Interviewer: The target is a TfoX N-terminal domain-containing protein, with this sequence: MRDIMKYYSDDEMKHLRTTFEETVLHWPQVSTKMMFGCPCYQVNGRLFAFLVTNGLVITQLDKADREALSNQHQTTFFQAGKKIVRGWVRLSTNNKKDLDRLMPYVRKGYESALRKE

The starting nanobody, numbered sequentially along its chain, is: QVQLVESGGGLVQAGGSLTLSCVASGRSLSDFIMGWFRQAPGKEREFVAAINVSGDSTNYADSVKGRFTISRDDAKNTVYLQMNSLKPEETAVYYCAAIDADIPVFDEEYVDYWGQGTQVTVSS

Backbone model:
């Protein structure tokens, strides 16, 4: 049986979450909420990113940006059990330096989600 | 392949209670994140409540917290929405929704299966 803490532990991620939010929450029209124990980030109510233990998921990157990201960073498809969620990219990070290198792609996901509004 | 059928809607006076049911067929509910959306006339469909695959985590719209309770009974392949202290502004068609993935979010964009909806009317 799956646990609500399966995807995200704030004890492990608090420092990265703080760093992430210091950037992201200043972007226009961004809000955050907890969904099933994960911090989720939305622009005008549309999800563009969420945090998991030792990683982040970007949900709105277009194909070109997903390909560019995978050429420069170790990425995986987001897999929920046996299913792959197409268009979501999971990126491992456990320190601020790695997170900072990923933030331009988070910004691209944010901009893509904003344009759909 | 998966069909969701809501029931339990109807007319209720303000301050009253109503229980909605959603019965799944075709597959076991145990694979789905389940939830409810509602749509009042002339408004966008809005999130109401969700329950994760294991049933141990729930989320609610702020407007219904403390008054609505989502639950699931996987043995009966059914999800429930208990609605207490109903207000006239909660008059809407209520839709059962399922996401066929164990993801940590419940968002309309990712819903795989929708019910046809059940009308709830709350009179003042």
């Amino acid at each position: 049986m799956r646990d609500i803490m399966k995807y995200y532990s704030d004890d492990e991620m608090k420092h990265l979450r703080t760093t992430f939010e210091e950037t992201v929450l200043h972007w226009p029209q961004v809000s955050t909420k907890m969904m099933f124990g994960c911090p989720c980030y939305q622009v005008n109510g549309r999800l563009f990113a969420f945090l998991v233990t030792n990683g982040l998921v970007i949900t709105q990157l277009d194909k070109a940006d997903r390909e560019a990201l995978s050429n420069q960073h170790q990425t995986t498809f987001f897999q929920a059990g046996k299913k792959i969620v197409r268009g979501w990219v999971r990126l491992s990070t456990n320190n601020k330096k790695d997170l900072d290198r990923l933030m331009p792609y988070v910004r691209k996901g944010y901009e893509s989600a904003l344009r759909k509004e | 392949q998966v069909q969701l059928v809501e029931s339990g809607g109807g007319l209720v006076q303000a301050g009253g209670s109503l229980t909605l049911s959603c019965v799944a067929s075709g597959r076991s509910l145990s694979d789905f994140i389940m939830g409810w959306f509602r749509q009042a006339p002339g408004k966008e469909r809005e999130f109401v409540a969700a329950i994760n695959v294991s049933g141990d985590s729930t989320n609610y719209a702020d407007s219904v917290k403390g008054r609505f309770t989502i639950s699931r009974d996987d043995a009966k392949n059914t999800v429930y929405l208990q609605m207490n202290s109903l207000k006239p502004e909660e008059t809407a068609v209520y839709y059962c929704a399922a996401i066929d993935a164990d993801i940590p979010v419940f968002d309309e964009e990712y819903v795989d299966y929708w019910g046809q909806g059940t009308q709830v009317t709350v009179s003042s």

None of these binders has been made or tested, so every structure and outcome is a prediction.

What does N52S+S54E+P104V do to the nanobody?

Designer: Predicted affinity falls sharply, and no reliable binding pose emerges. In the starting design, N52 in CDR2 rests on target F36, S54 has no steady partner, and P104 in CDR3 nestles against target Y7, C38 and F50. Proline restrains a loop's backbone, so valine may unsettle that fit, though the replacements cannot be judged separately.

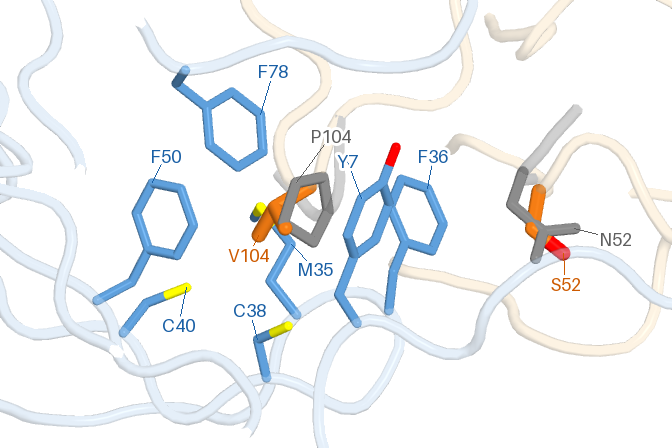
P104V and N52S near target Y7, F36, C38 and F50, with old side chains gray, new ones orange and target residues blue. Throughout, dashed lines are the polar contacts of just the one model drawn; the discussion ignores those that don't recur across predictions.

Interviewer: And V53D+D100Q+Y110D?

Designer: This is a far poorer predicted binder, again with no trustworthy pose. V53 in CDR2 has no consistent contact. In CDR3, D100 forms a salt bridge with target K83, while Y110 lies against target W88 and hydrogen-bonds to it. Glutamine lacks the charge and aspartate lacks the ring, and either loss could matter.

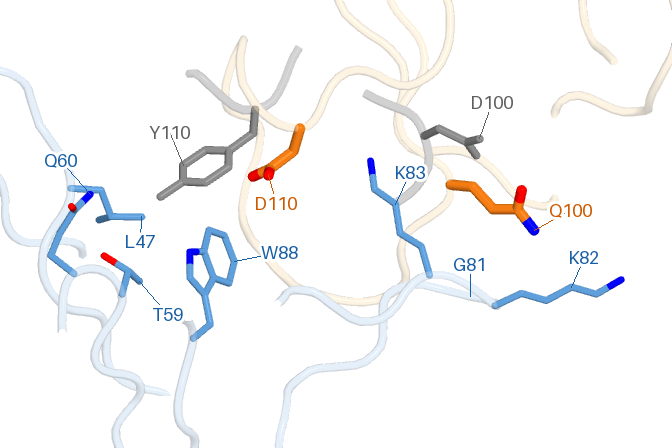
Y110D and D100Q with target K83 and W88.

Interviewer: What comes of I33E+I103L?

Designer: The modelled interface improves, making this the incumbent. In CDR1, E33 leans on target F36 as isoleucine did. In CDR3, L103 keeps target F78 and W88 and also reaches V85, so leucine's shape may suit this hydrophobic patch. Elsewhere, binder F47 meets target M35, binder A101 meets target K83, and binder N59 trades a hydrogen bond to the target's F36 backbone for one to K33. Neither replacement can take sole credit.

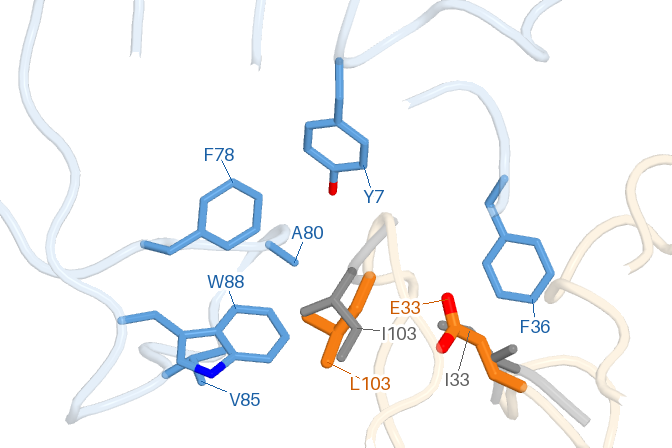
I103L and I33E among target F36, F78, V85 and W88.

Interviewer: How does L103D+Y110V+D112S, all in CDR3, compare?

Designer: It is predicted to weaken binding greatly, and its placement becomes uncertain. Aspartate puts a charge where L103 met target F78, V85 and W88, probably a costly exchange. Valine cannot make Y110's side-chain hydrogen bonds, and serine cannot reproduce D112's salt bridge to target K83.

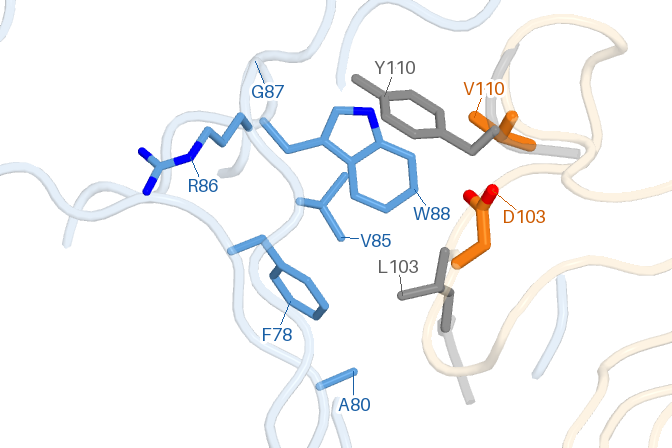
Y110V and L103D, laid onto the earlier design's pose, with target F78, V85 and W88.

Interviewer: What about D56G+Y110E?

Designer: Predicted affinity rises, and both are carried forward. D56 in CDR2 only grazed target I4, and glycine has no steady contact. E110 gives up tyrosine's hydrogen bonds to target W88 and the R86 backbone, but still lies against V85 and W88, and its own backbone now bonds to target K83. Binder E109 loses a salt bridge to target R46. The net gain is not obvious from these contacts, but the ring at 110 appears dispensable.

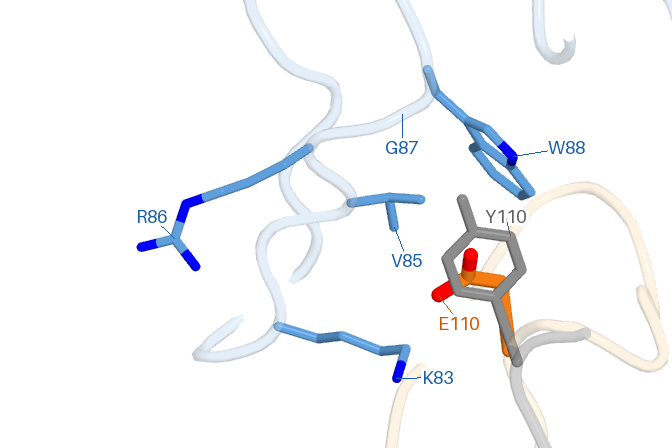
Y110E beside target K83, V85, R86 and W88.

Interviewer: Where does I51L+V53L+E110V lead?

Designer: To a better predicted binder, which becomes the incumbent. In CDR2, position 51 still just brushes target F36, while the longer L53 reaches target R2. V110 keeps the backbone bond to target K83 and offers V85 and W88 a nonpolar neighbor, plausibly a better match than glutamate. Binder E44 also ceases to crowd the like-charged target E117, although binder S57 and L103 lose some packing. Since V110 works here, it was probably not the main trouble in round four.

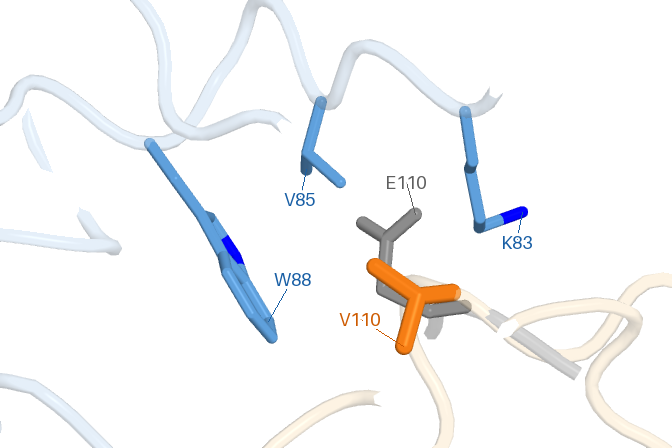
E110V next to target K83, V85 and W88.

Interviewer: What happens with E33D+L103P?

Designer: The modelled interface deteriorates badly. D33 still sits on target F36. But L103 lay against target F78, K83 and W88, whereas proline merely skims Y7, F36 and A80. Small gains around target F36 and W88 come with losses at K33 and K83. The missing leucine looks the likelier cause.

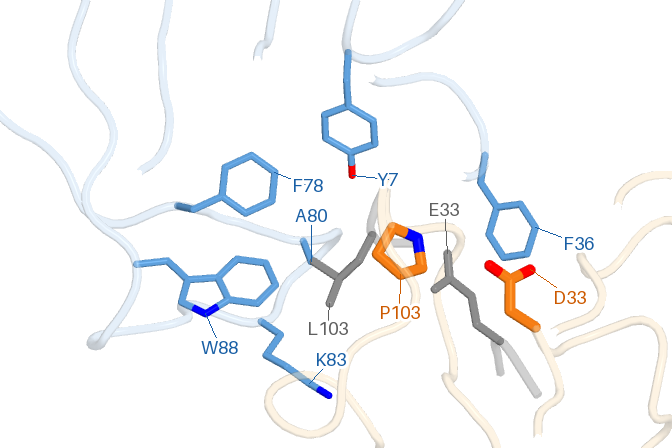
L103P and E33D with target F36, F78, K83 and W88.

Interviewer: And S57A+D102G+V105I?

Designer: That combination is expected to hurt. Position 57 in CDR2 hardly meets target F36 either way. In CDR3, G102 retains the backbone hydrogen bond to target Y7 but loses aspartate's salt bridge to K6. I105 keeps target C40, F50 and W88 while exchanging L47 for M35, and binder L103 slips off target F78. The lost charge pair or the extra bulk could be responsible.

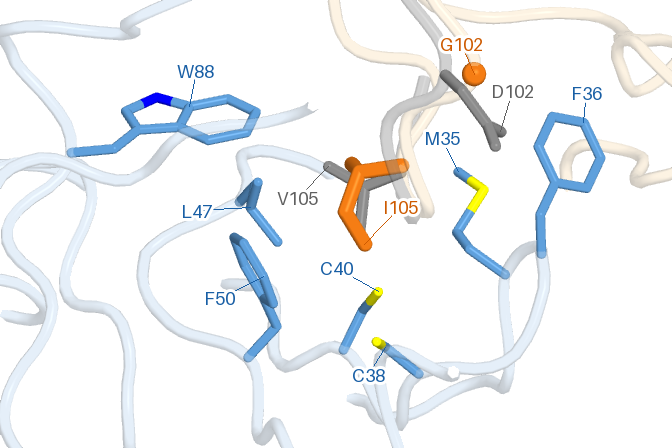
V105I and D102G, shown with target M35, C40, L47, F50 and W88.

Interviewer: How does E33D+V105F+F106L fare?

Designer: Predicted affinity drops steeply. V105 fitted among target C40, L47, F50 and W88, but phenylalanine makes only glancing contact with M35 and F36, suggesting that the pocket cannot take a ring. Its CDR3 neighbor, now L106, moves from target F36 to M35, and D33 has only a faint hold on F36.

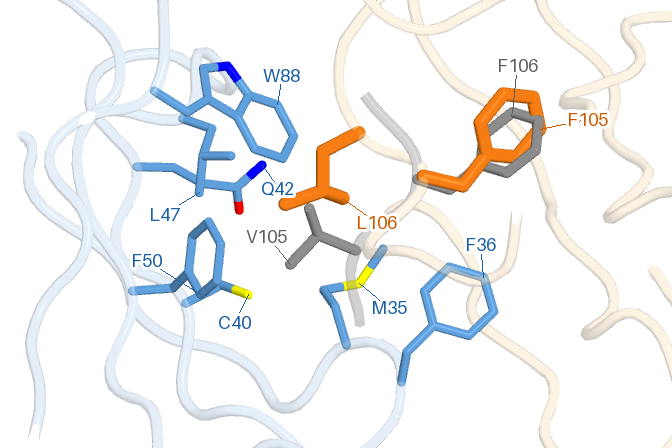
V105F and F106L amid target M35, F36, C40, L47, F50 and W88.

Interviewer: What is the effect of P104L+D107R in CDR3?

Designer: Binding is predicted to weaken severely, with no dependable pose. In the incumbent, P104 is surrounded by target Y7, C38, F50 and F78, and D107 rests on target L47 and W88. Leucine is hydrophobic too, but lacks proline's compact rigidity. Arginine adds length and reverses the charge at 107, so the blame may be shared.

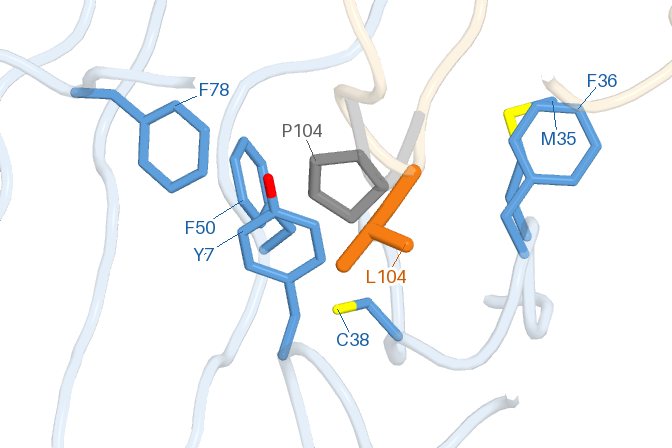
P104L, laid onto the earlier design's pose, with target Y7, C38, F50 and F78.

Interviewer: And L53D+I99Q+P104Q?

Designer: It is a much poorer predicted binder, whose position on the target is unresolved. Three nonpolar side chains turn polar: L53, which met target R2; I99 in CDR3, which lay along target K83; and P104. Glutamine seems ill suited to the largely aromatic surroundings of 104, though this round does not isolate it.

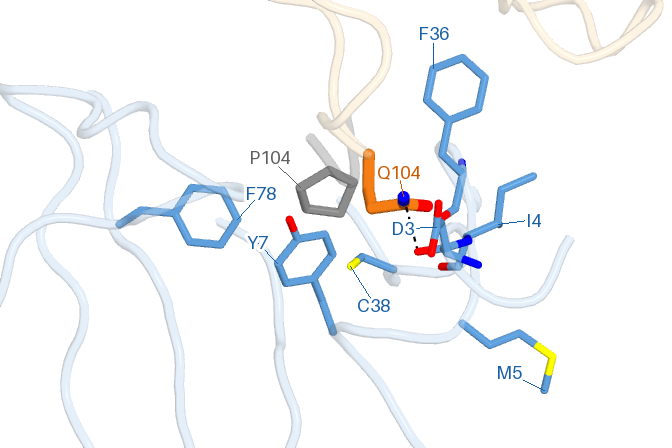
P104Q near target Y7, F36, C38 and F78.

Interviewer: What does D102W+E109I do?

Designer: The modelled interface deteriorates greatly, and the nanobody shifts. D102 was tied to target K6 and Y7, while E109, also in CDR3, only brushed target T59, Q60 and W88. Neither new residue finds a steady partner, and binder E33, N59 and L103 lose packing too. I infer that the small acid at 102 helps position the loop.

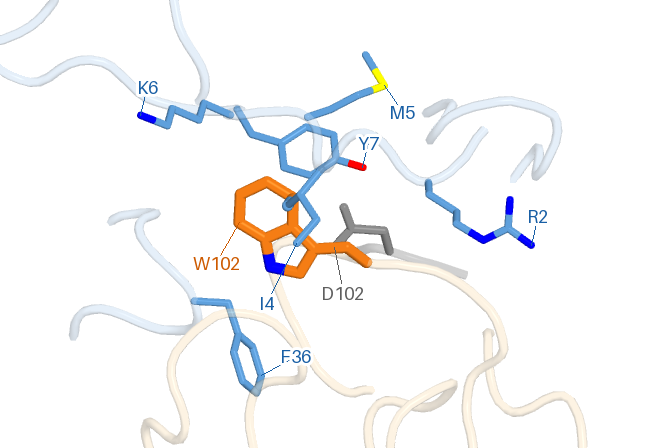
D102W with target R2, K6 and Y7.

Interviewer: What about L103S+V105A?

Designer: It is expected to hurt a great deal. S103 loses target F78 and K83, leaving light contact with F36, A80 and W88. A105 stays near target C40, L47 and W88 but scarcely reaches them. Both side chains seem too small to fill the hydrophobic surface.

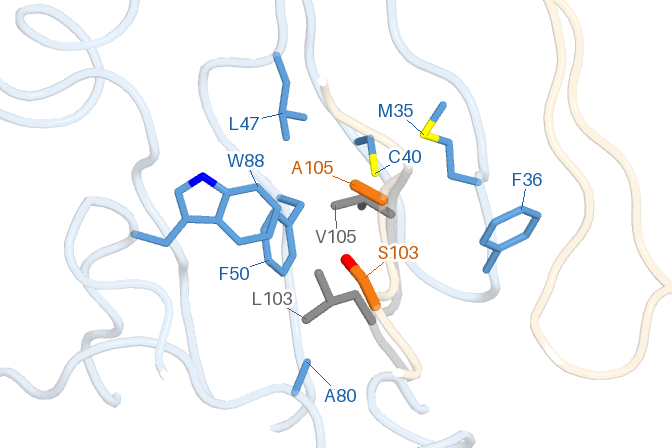
V105A and L103S among target C40, L47, F50, A80 and W88.

Interviewer: How does A50M+S54D, in CDR2, turn out?

Designer: Predicted affinity falls. M50 presses on target F36, which alanine only grazed, and the previously unpartnered position 54 gains a salt bridge to target R2. Further contacts form at F36, but binder F47 and N59 lose their packing on target M35, and N59 also on K33. Perhaps the gains cost the fit along that target strand.

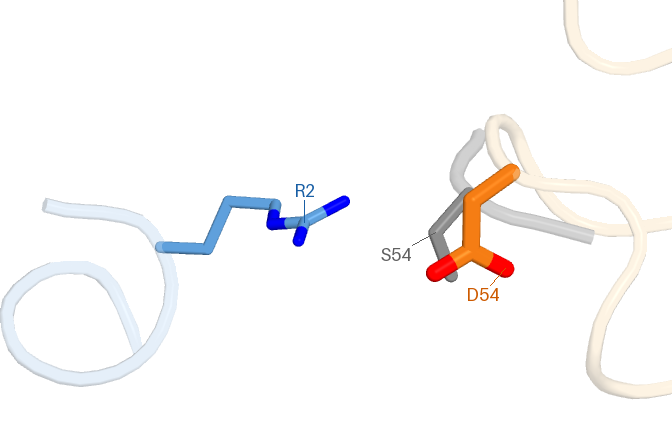
S54D with target R2.

Interviewer: And L103Y+P104A?

Designer: This is predicted to weaken binding substantially. Y103 touches target F78 and A80 but abandons K83 and W88. A104 keeps target Y7 and C38 but no longer reaches F50 or F78, and binder V105 loses target L47. A larger residue at 103 and a smaller one at 104 apparently do not compensate for each other.

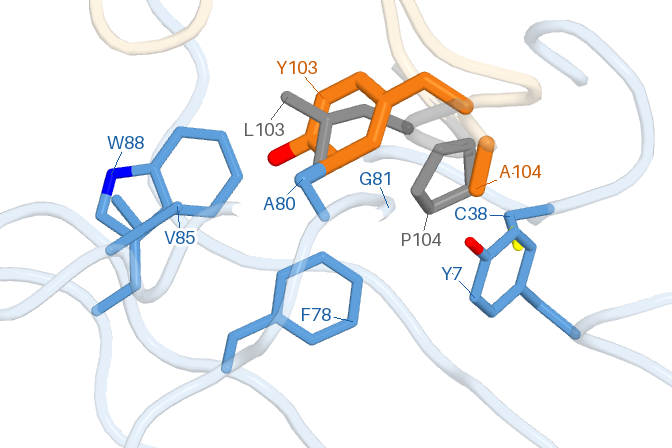
L103Y and P104A with target Y7, C38, F78, A80 and W88.

Interviewer: What follows from N52L+D102R+D112Y?

Designer: A far poorer predicted binder, with no credible pose. N52 rested on target F36, while D102 and D112 paired with target K6 and K83. Neither replacement for those acids can form such a bridge, and arginine would put a positive charge near K6, which probably repels it.

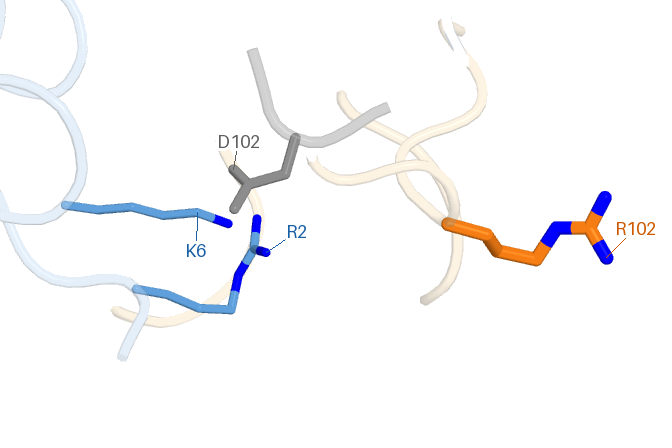
D102R, laid onto the earlier design's pose, beside target R2 and K6.

Interviewer: Which design comes out best overall?

Designer: The incumbent from round six, carrying I33E+I51L+V53L+D56G+I103L+Y110V. It is a far better predicted binder than the start, and its interface is modelled with confidence. Its sequence is: QVQLVESGGGLVQAGGSLTLSCVASGRSLSDFEMGWFRQAPGKEREFVAALNLSGGSTNYADSVKGRFTISRDDAKNTVYLQMNSLKPEETAVYYCAAIDADLPVFDEEVVDYWGQGTQVTVSS

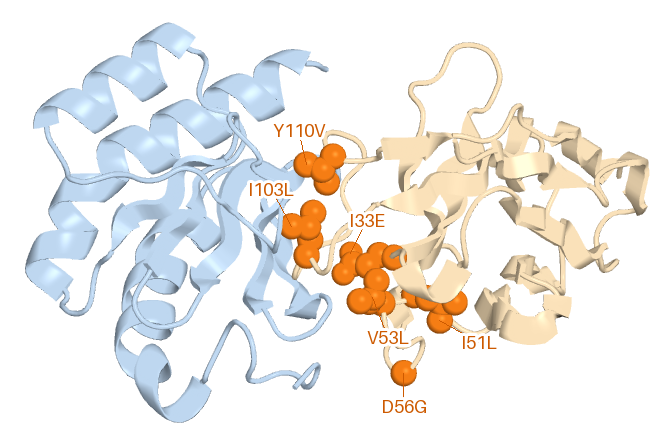
The whole final complex, with the target pale blue, the binder pale orange and side chains that differ from the start as orange spheres.

Interviewer: What does this target want from a binder?

Designer: The predictions favor a closely fitted hydrophobic stretch in CDR3: leucine at 103 against target F78 and W88, proline at 104 against Y7, C38, F50 and F78, and valine at 105 among C40, L47, F50 and W88. Around it, they favor acids at binder 102 and 112 for target K6 and K83, and a modest nonpolar residue at 110 for V85 and W88.

The best model also has binder E33, N52 and F106 around target F36, binder F47 and N59 along the target's K33 to M35 strand, and binder L53 on target R2.

The predictions argue against rings or very small side chains at 103 and 105, a charge at 103, replacing P104, removing those acids, and adding contacts at the expense of existing ones. Every replacement came with others, so these single-position preferences remain inferences.